Substitutions in a minibinder against a thioredoxin-like protein from Erysipelotrichaceae

A lone lysine is the only basic residue in the binding site considered here, on a thioredoxin-like fold domain-containing protein from Erysipelotrichaceae. It lies on a largely hydrophobic N-terminal helix, while the rest of the site includes loops, a strand and a helix rich in glutamate and aspartate. The binder is a two-helix minibinder of 71 residues. All structures and outcomes below come from computation, and no affinity has been measured.

Target sequence: MKKLLTIITCMLLVVSACSSNKDYERDTTQGKITEITFEQLSDHSFAKGDAMVVLSQTTCSHCKIYKEDTIVPYLLEHNLTVYELNFTNEPDPAASWEKVSKMLEEGLEGTPTTLIVNGGKVKEVIVGEQSLEDFDDIVVEYQLDKKK

Starting binder sequence: QPSARELKRMKRQAYATYRMMRKALRKALKNTENEEIKKRIRMELIILKEYYEMLKAMLDALIRRAKRREQ

Here is the predicted structure of the unmutated complex.
């Protein structure tokens, strides 16, 4: 018990310092959703810098809600590309699911899941649909709607 | 006093950490045939979930307080 509490406490002490963003100017023009394949995700060719990838499935009701109630409305006033990997559209959905799951330290629990990636590095895994407010907090943290 | 945004980031980090520890324990449970060790691992999973739920509740309360402060 004491060791488990110590582990959780140490994880909370991991740096939580936030600094103001001196050069961050937001682009309020319309953004877009762009579909990618697992092959594009795995070869890192789809984006430069920090990128948001939303993992989805066609029959996933929460994926539809996330897209319609959060992502699409958000993109009307924020110029970023949200990349979507829809496993249903993969040549082998189960194989692509397994490969993505192995990329993630925590594994892939379900859809929707939002990834922040940079090249071959997964910087954050955010499970489940996000509200507009929470989505904006993520965009701001990674400056995904930055001008230039 | 941390902002609501900072507290929400901490909540996301807490969940990610919980999932990682849970995965490690589930892997250990799957790879162990000794029943006494399995029993111990199952207890550790219960304790881990209880600590996470307590931390989540504390962070949720702090987020609500920070939001009121920031309005």
């Amino acid at each position: 018990m004491k060791k488990l509490l110590t582990i959780i406490t140490c994880m909370l002490l991991v740096v939580s310092a936030c600094s103001s963003n001196k050069d961050y100017e937001r682009d309020t023009t319309q953004g877009k959703i762009t579909e990618i394949t697992f092959e594009q995700l795995s070869d890192h060719s789809f984006a430069k810098g920090d990128a948001m990838v939303v993992l989805s499935q066609t029959t996933c009701s929460h994926c539809k809600i996330y897209k319609e109630d959060t992502i699409v409305p958000y993109l009307l006033e924020h110029n970023l590309t949200v990349y979507e990997l829809n496993f249903t559209n993969e040549p082998d959905p189960a194989a692509s699911w397994e490969k993505v799951s192995k990329m993630l330290e925590e594994g892939l629990e379900g859809t929707p899941t939002t990834l922040i990636v940079n090249g071959g590095k997964v910087k954050e895994v955010i499970v489940g649909e996000q509200s507009l407010e929470d989505f904006d907090d993520i965009v701001v943290e990674y400056q995904l709607d930055k001008k230039k | 006093q941390p902002s609501a945004r900072e507290l929400k980031r901490m909540k996301r980090q807490a969940y990610a950490t919980y999932r990682m520890m849970r995965k490690a324990l589930r892997k250990a449970l799957k790879n162990t045939e000794n029943e006494e060790i399995k029993k111990r691992i199952r207890m550790e999973l219960i304790i881990l979930k209880e600590y996470y739920e307590m931390l989540k509740a504390m962070l949720d309360a702090l987020i609500r307080r920070a939001k009121r402060r920031e309005q």

In the starting model, the binder's first helix presents a row of arginines and lysines to the acidic surface, and its second helix reaches target L4, I8 and E133. Each trial modifies the best design so far, called the parent. Substitutions always refer to the binder.

Trial 1. Q1G alters the N-terminal loop, E6Q and R26M the first helix, and M43L the second. None of the original residues holds a steady contact with the target. With these substitutions in place, predicted binding is weaker than for the parent. The variant cannot be placed reliably on the target. The contacts do not explain the decline, and no single substitution can be blamed.

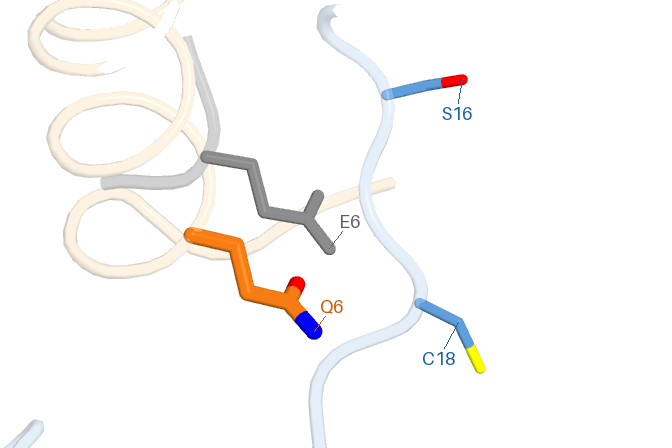
E6Q near target S16 and C18, with the old side chain in gray, the new one in orange and target residues in blue. Here and below, any dashes link polar atoms that lie close in one sampled model; the discussion ignores those that don't recur across predictions.

Trial 2. L59F enlarges a second-helix leucine that has no stable target contact. The binder bearing L59F is predicted to perform like the parent. F59 also stays unengaged. Elsewhere, binder K23 gains a hydrogen bond to the backbone of target L104 and binder I47 meets target M1, without evident benefit.

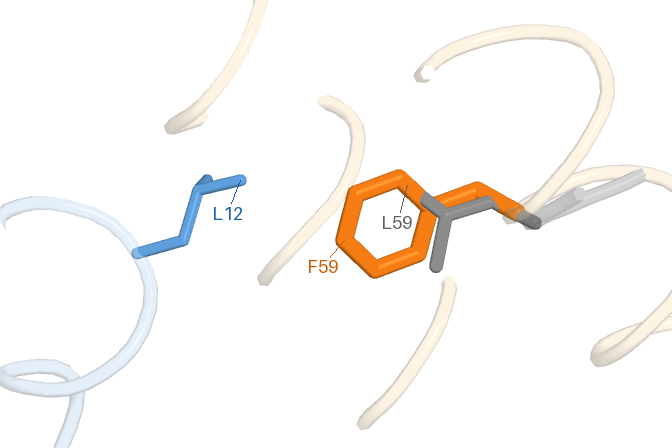
L59F, shown with target L12.

Trial 3. A14L replaces a first-helix alanine that does not engage the target. The substitution is best described as neutral for predicted binding. The leucine finds no steady partner either, so its added hydrophobic surface probably contributes nothing to the interface.

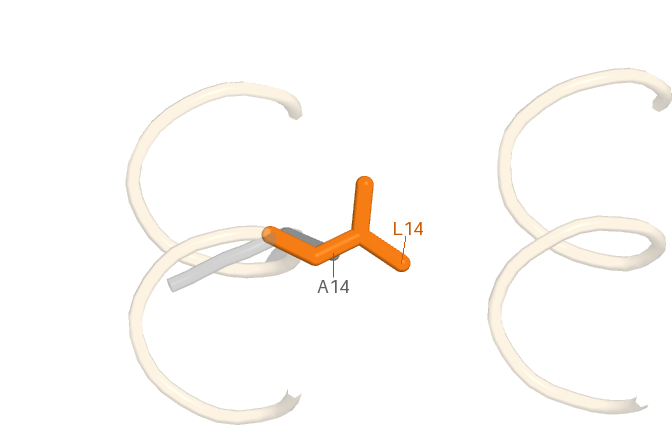
A14L, with no target residue near enough to be drawn.

Trial 4. M20F replaces a first-helix methionine that grazes target loop residues E105 and E106. Computed affinity shows no real departure from the parent. The variant's placement is uncertain, so no contacts can be assigned. Neither methionine nor phenylalanine offers a charge to these carboxylates, which may be why the exchange matters little.

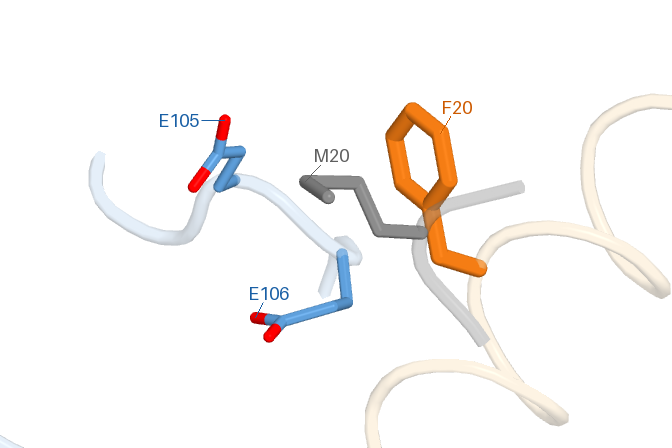
M20F beside target E105 and E106.

Trial 5. L48F introduces an aromatic ring in the second helix, where the leucine has no persistent target contact. With L48F in place, modelled binding is about the same as for the parent. No dependable pose emerges, leaving it unclear whether the ring reaches the target.

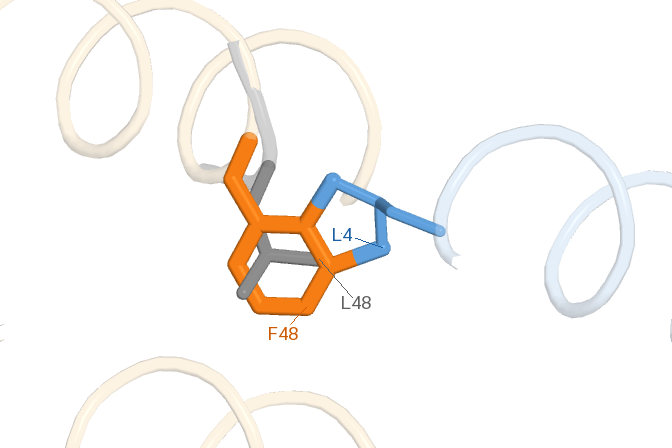
L48F, shown with target L4.

Trial 6. R19K shortens a basic side chain in the first helix. The arginine lies against target E106, E109 and V127, forms a salt bridge with E109 and hydrogen-bonds to the backbone of G107. The binder bearing R19K is predicted to underperform the parent, and its pose is unresolved. Since the charge is preserved, the position probably depends on arginine's reach and its flat guanidinium group, which can donate hydrogen bonds to several acceptors at once.

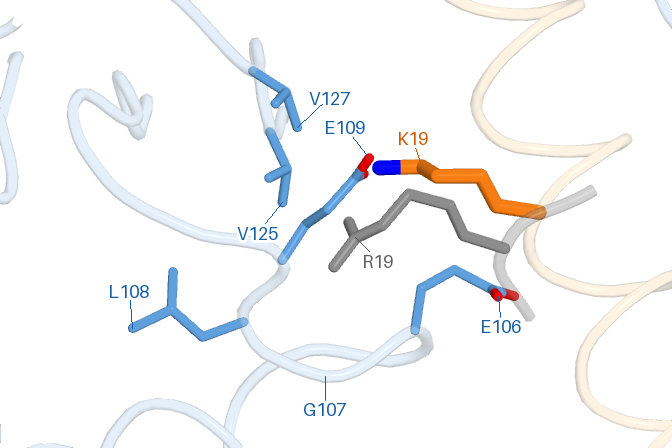
R19K among target E106, G107, L108, E109, V125 and V127.

Trial 7. R12A truncates a first-helix arginine that forms salt bridges with target E124 and E141 and rests on I126. This substitution counts as a loss for predicted binding. The model gives no reliable complex, but alanine can neither pair with the glutamates nor cover the isoleucine, and losing these interactions is the likely cause.

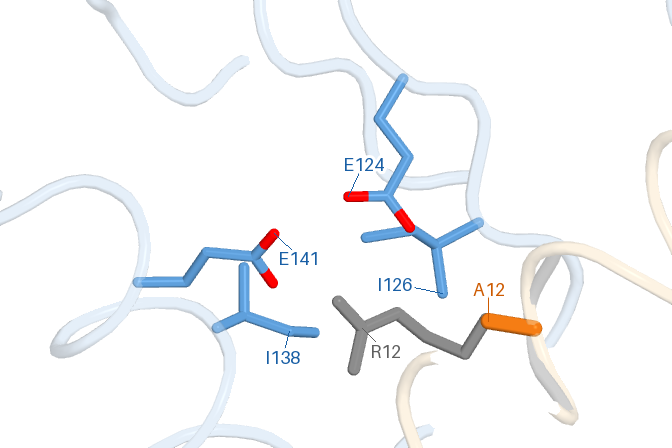
R12A overlaid on the parent's pose, with target E124, I126, I138 and E141.

Trial 8. M21W places a bulky indole in the first helix, where methionine lies against target I7. Predicted affinity is essentially unchanged from the parent. W21 contacts the same isoleucine, while the salt bridge between binder R19 and target E109 is lost. The larger side chain appears to be tolerated without finding an additional partner.

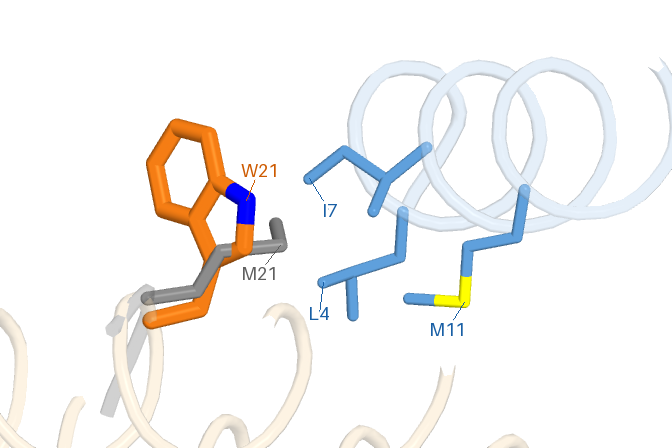
M21W near target L4, I7 and M11.

Trial 9. R9E reverses the charge of a first-helix residue that leans on target E141 and forms a salt bridge with it. With R9E in place, binding is expected to be weaker than for the parent. The variant has no well-defined pose. Replacing an ion pair with two neighboring carboxylates would plausibly turn attraction into repulsion.

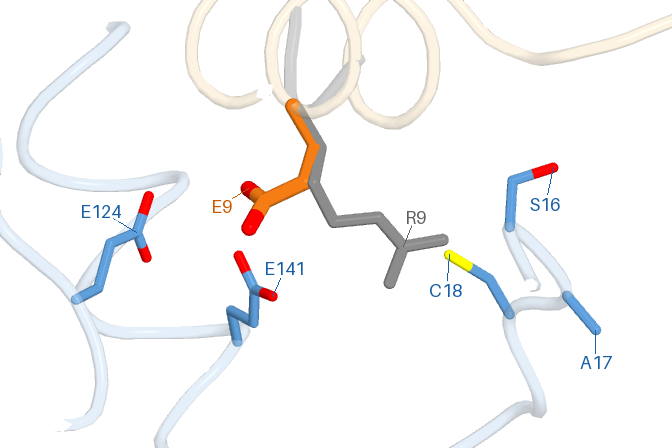
R9E overlaid on the parent's pose, with target S16, A17, C18, E124 and E141.

Trial 10. M20K substitutes lysine for the first-helix methionine that only brushes target E105 and E106. The binder bearing M20K is predicted to outperform the parent and becomes the new parent. K20 lies along both glutamates and forms a salt bridge with E105. Lysine retains a long, flexible chain and adds a positive tip. Because phenylalanine brings no gain here, charge is a more likely explanation than size.

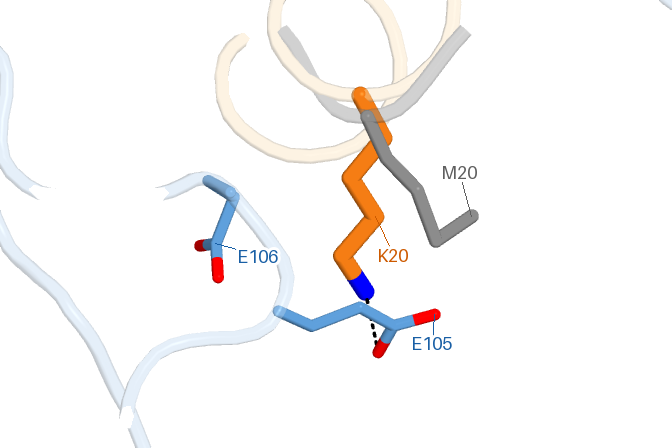
M20K beside target E105 and E106.

Trial 11. M21E puts an acid in place of the first-helix methionine that contacts target I7. The change is judged neutral for predicted binding. Binder E21 only skims target K3 and L4, and the pose shifts: binder T17 now meets target I7, and binder M10 moves from target V15 to M11. These contacts may offset the one lost. With tryptophan also neutral, position 21 appears permissive.

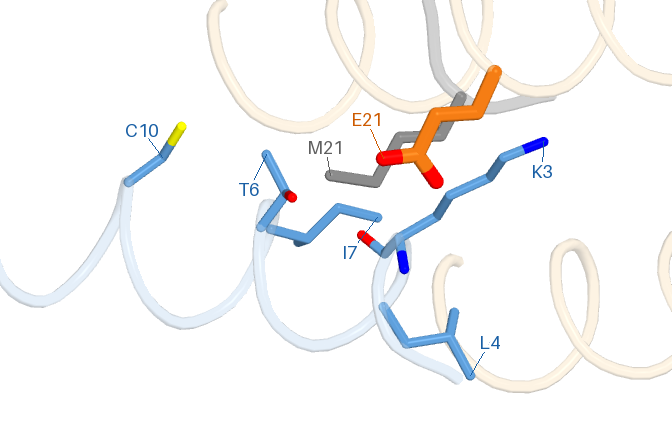
M21E near target K3, L4, T6, I7 and C10.

Trial 12. R12W exchanges the arginine that bridges target E124 and E141 and covers I126 for a large aromatic residue. Computed affinity falls far below that of the parent, and no trustworthy pose is obtained. Like alanine, tryptophan lacks the charge to pair with the glutamates. Its rigid bulk may also fit poorly between them, which could account for the steeper decline.

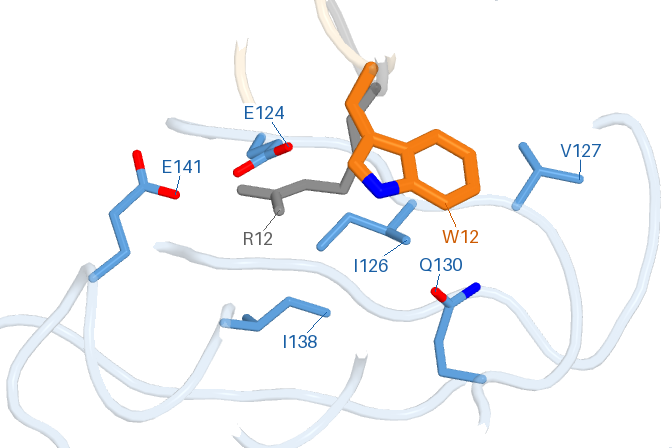
R12W overlaid on the parent's pose, with target E124, I126, V127, Q130, I138 and E141.

Trial 13. M10K adds a positive charge in the first helix, where the parent's methionine rests on target V15. With M10K in place, predicted binding stays close to that of the parent. K10 makes only glancing contact with target V14 and S16. This stretch offers lysine no acidic partner, and the methionine contact seems to be dispensable.

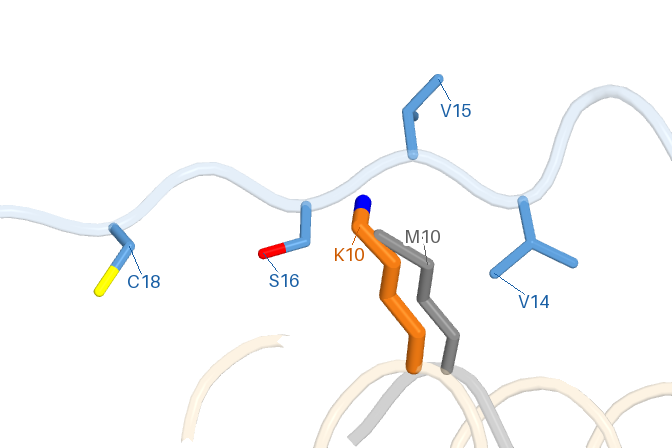
M10K near target V14, V15, S16 and C18.

Trial 14. Q13F replaces a first-helix glutamine that contacts target V14. The binder bearing Q13F is predicted to surpass the parent and is carried forward, together with K20. F13 settles against target M11 and V15 on the N-terminal helix. A phenyl ring probably suits this surface better than a polar amide, burying hydrophobic area without leaving hydrogen-bonding groups unsatisfied.

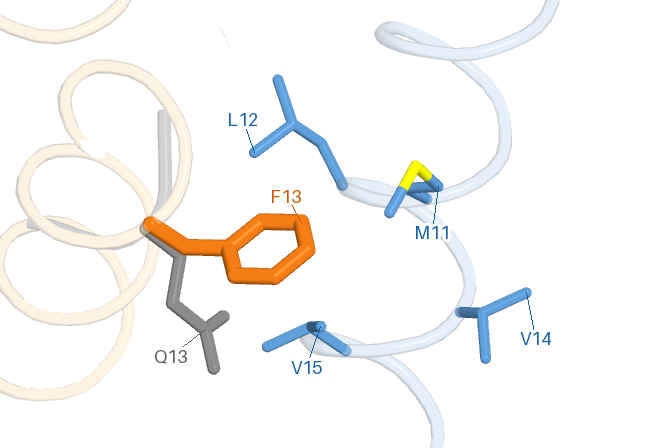
Q13F alongside target M11, L12, V14 and V15.

Trial 15. S3Q, in the N-terminal loop, accompanies R5E, R9H and R12Y in the first helix. Binder S3 grazes target N21, while R5 pairs with target D136 and D137 and contacts V140. Binder R9 pairs with target E141, and R12 bridges target E124 and E141 over I126. The combination amounts to a large loss in predicted binding, with no reliable pose. Removing three arginines from an acidic surface and adding a glutamate is a likely cause, consistent with trials 7, 9 and 12, although the individual shares cannot be separated.

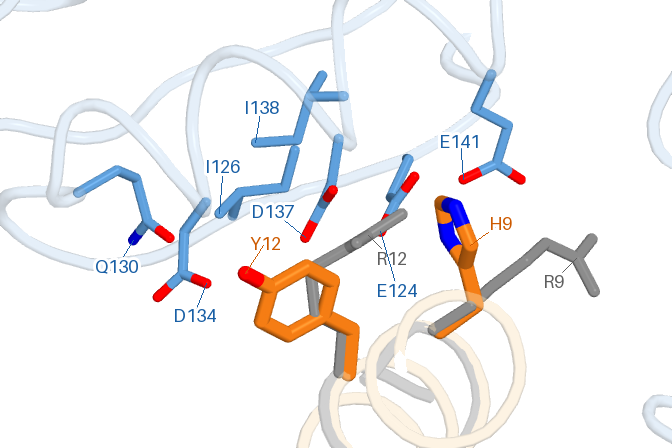
R12Y and R9H overlaid on the parent's pose, with target E124, I126, Q130, D134, D137, I138 and E141.

Trial 16. M10Y introduces a phenol ring in place of the first-helix methionine that touches target V15. Modelled affinity remains level with the parent. Y10 contacts target M11 and V14 and hydrogen-bonds to the backbone of M11 and L12. These interactions may merely compensate for the one they replace, as methionine, lysine and tyrosine all fare similarly here.

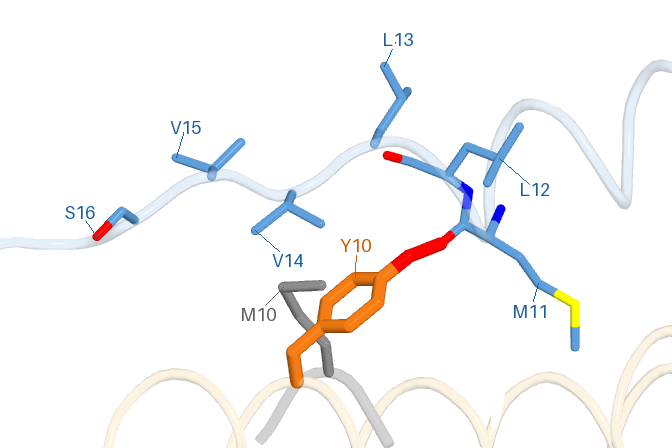
M10Y alongside target M11, L12, L13, V14, V15 and S16.

Trial 17. K20R and R22K alter the first helix, and Y51Q and K67N the second. Binder K20, R22 and K67 form salt bridges with target E105, E109 and E133, respectively. Binder Y51 lies against target L5 and I8 and hydrogen-bonds to the backbone of L5. With these substitutions in place, predicted binding is far weaker than for the parent, and the pose is indeterminate. Asparagine cannot retain the ion pair with target E133, and the two basic exchanges alter reach and geometry. All four positions contact the target, so the decline cannot be assigned to any one.

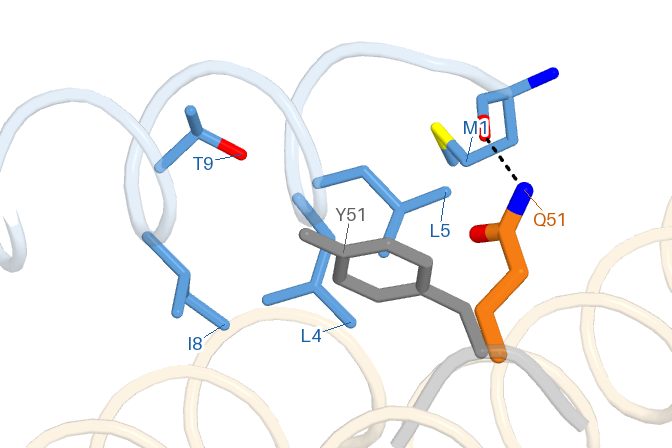
Y51Q near target M1, L4, L5, I8 and T9.

Trial 18. A16S and K23H alter the first helix, and K38R and Y51E the second. Binder A16 lightly touches target E106, while K23 rests on E106 and hydrogen-bonds to the backbone of E105. Binder K38 has no steady target contact, and Y51 engages target L5 and I8. The binder bearing this set is predicted to outperform the parent, and all four substitutions are retained. S16 now hydrogen-bonds to target E106, and H23 lies against that residue and bonds to its backbone. E51 contacts target K3 and L4 and hydrogen-bonds to the L4 backbone, while R38 remains unengaged. Added polar contact with target E106 and an acid near target K3 may both help, but neither effect is isolated.

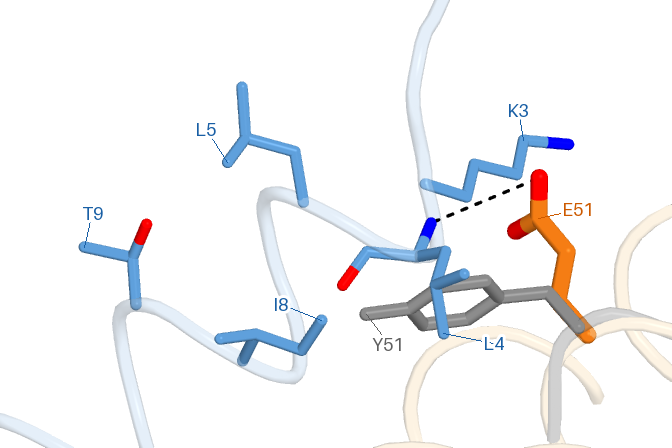
Y51E near target K3, L4, L5, I8 and T9.

The best design overall is that of trial 18, which carries Q13F, A16S, M20K, K23H, K38R and Y51E. It is predicted to bind far better than the starting design, and its interface is modelled with confidence.

Final binder sequence: QPSARELKRMKRFAYSTYRKMRHALRKALKNTENEEIRKRIRMELIILKEEYEMLKAMLDALIRRAKRREQ

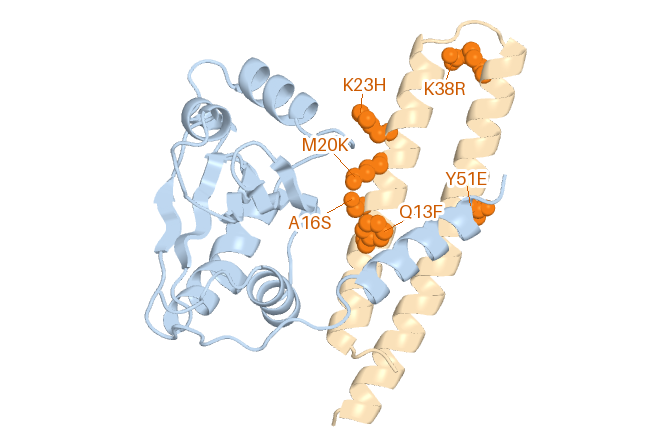
The whole final complex, with the target in pale blue, the binder in pale orange and side chains that differ from the start as orange spheres.

The predictions favor a binder that matches two kinds of target surface. The acidic face calls for long, basic side chains. In the final model, binder R5, K8, R9, R12 and K67 pair with the patch formed by target E124, E133, D134, D136, D137 and E141, while binder R19, K20 and R22 pair with target E106, E105 and E109, respectively. Single substitutions support arginine at positions 9, 12 and 19 and lysine at 20. Binder S16 and H23 add hydrogen bonds to target E106, although they are tested only as part of a group.

On the target's N-terminal helix, the predictions favor a hydrophobic ring at binder position 13, where phenylalanine finally covers target C10, M11 and V14. Binder M10, L55 and L59 extend this nonpolar contact. At the end of that helix, the target's lone interface lysine, K3, forms a salt bridge with binder E44 and is flanked by binder L48 and E51.

Binder positions 10 and 21 tolerate varied chemistry, and extra bulk at 14, 48 or 59 brings no predicted gain. The changes to avoid are charge reversal at position 9, small or aromatic uncharged residues at 12, and lysine in place of arginine at 19, where positive charge alone appears insufficient.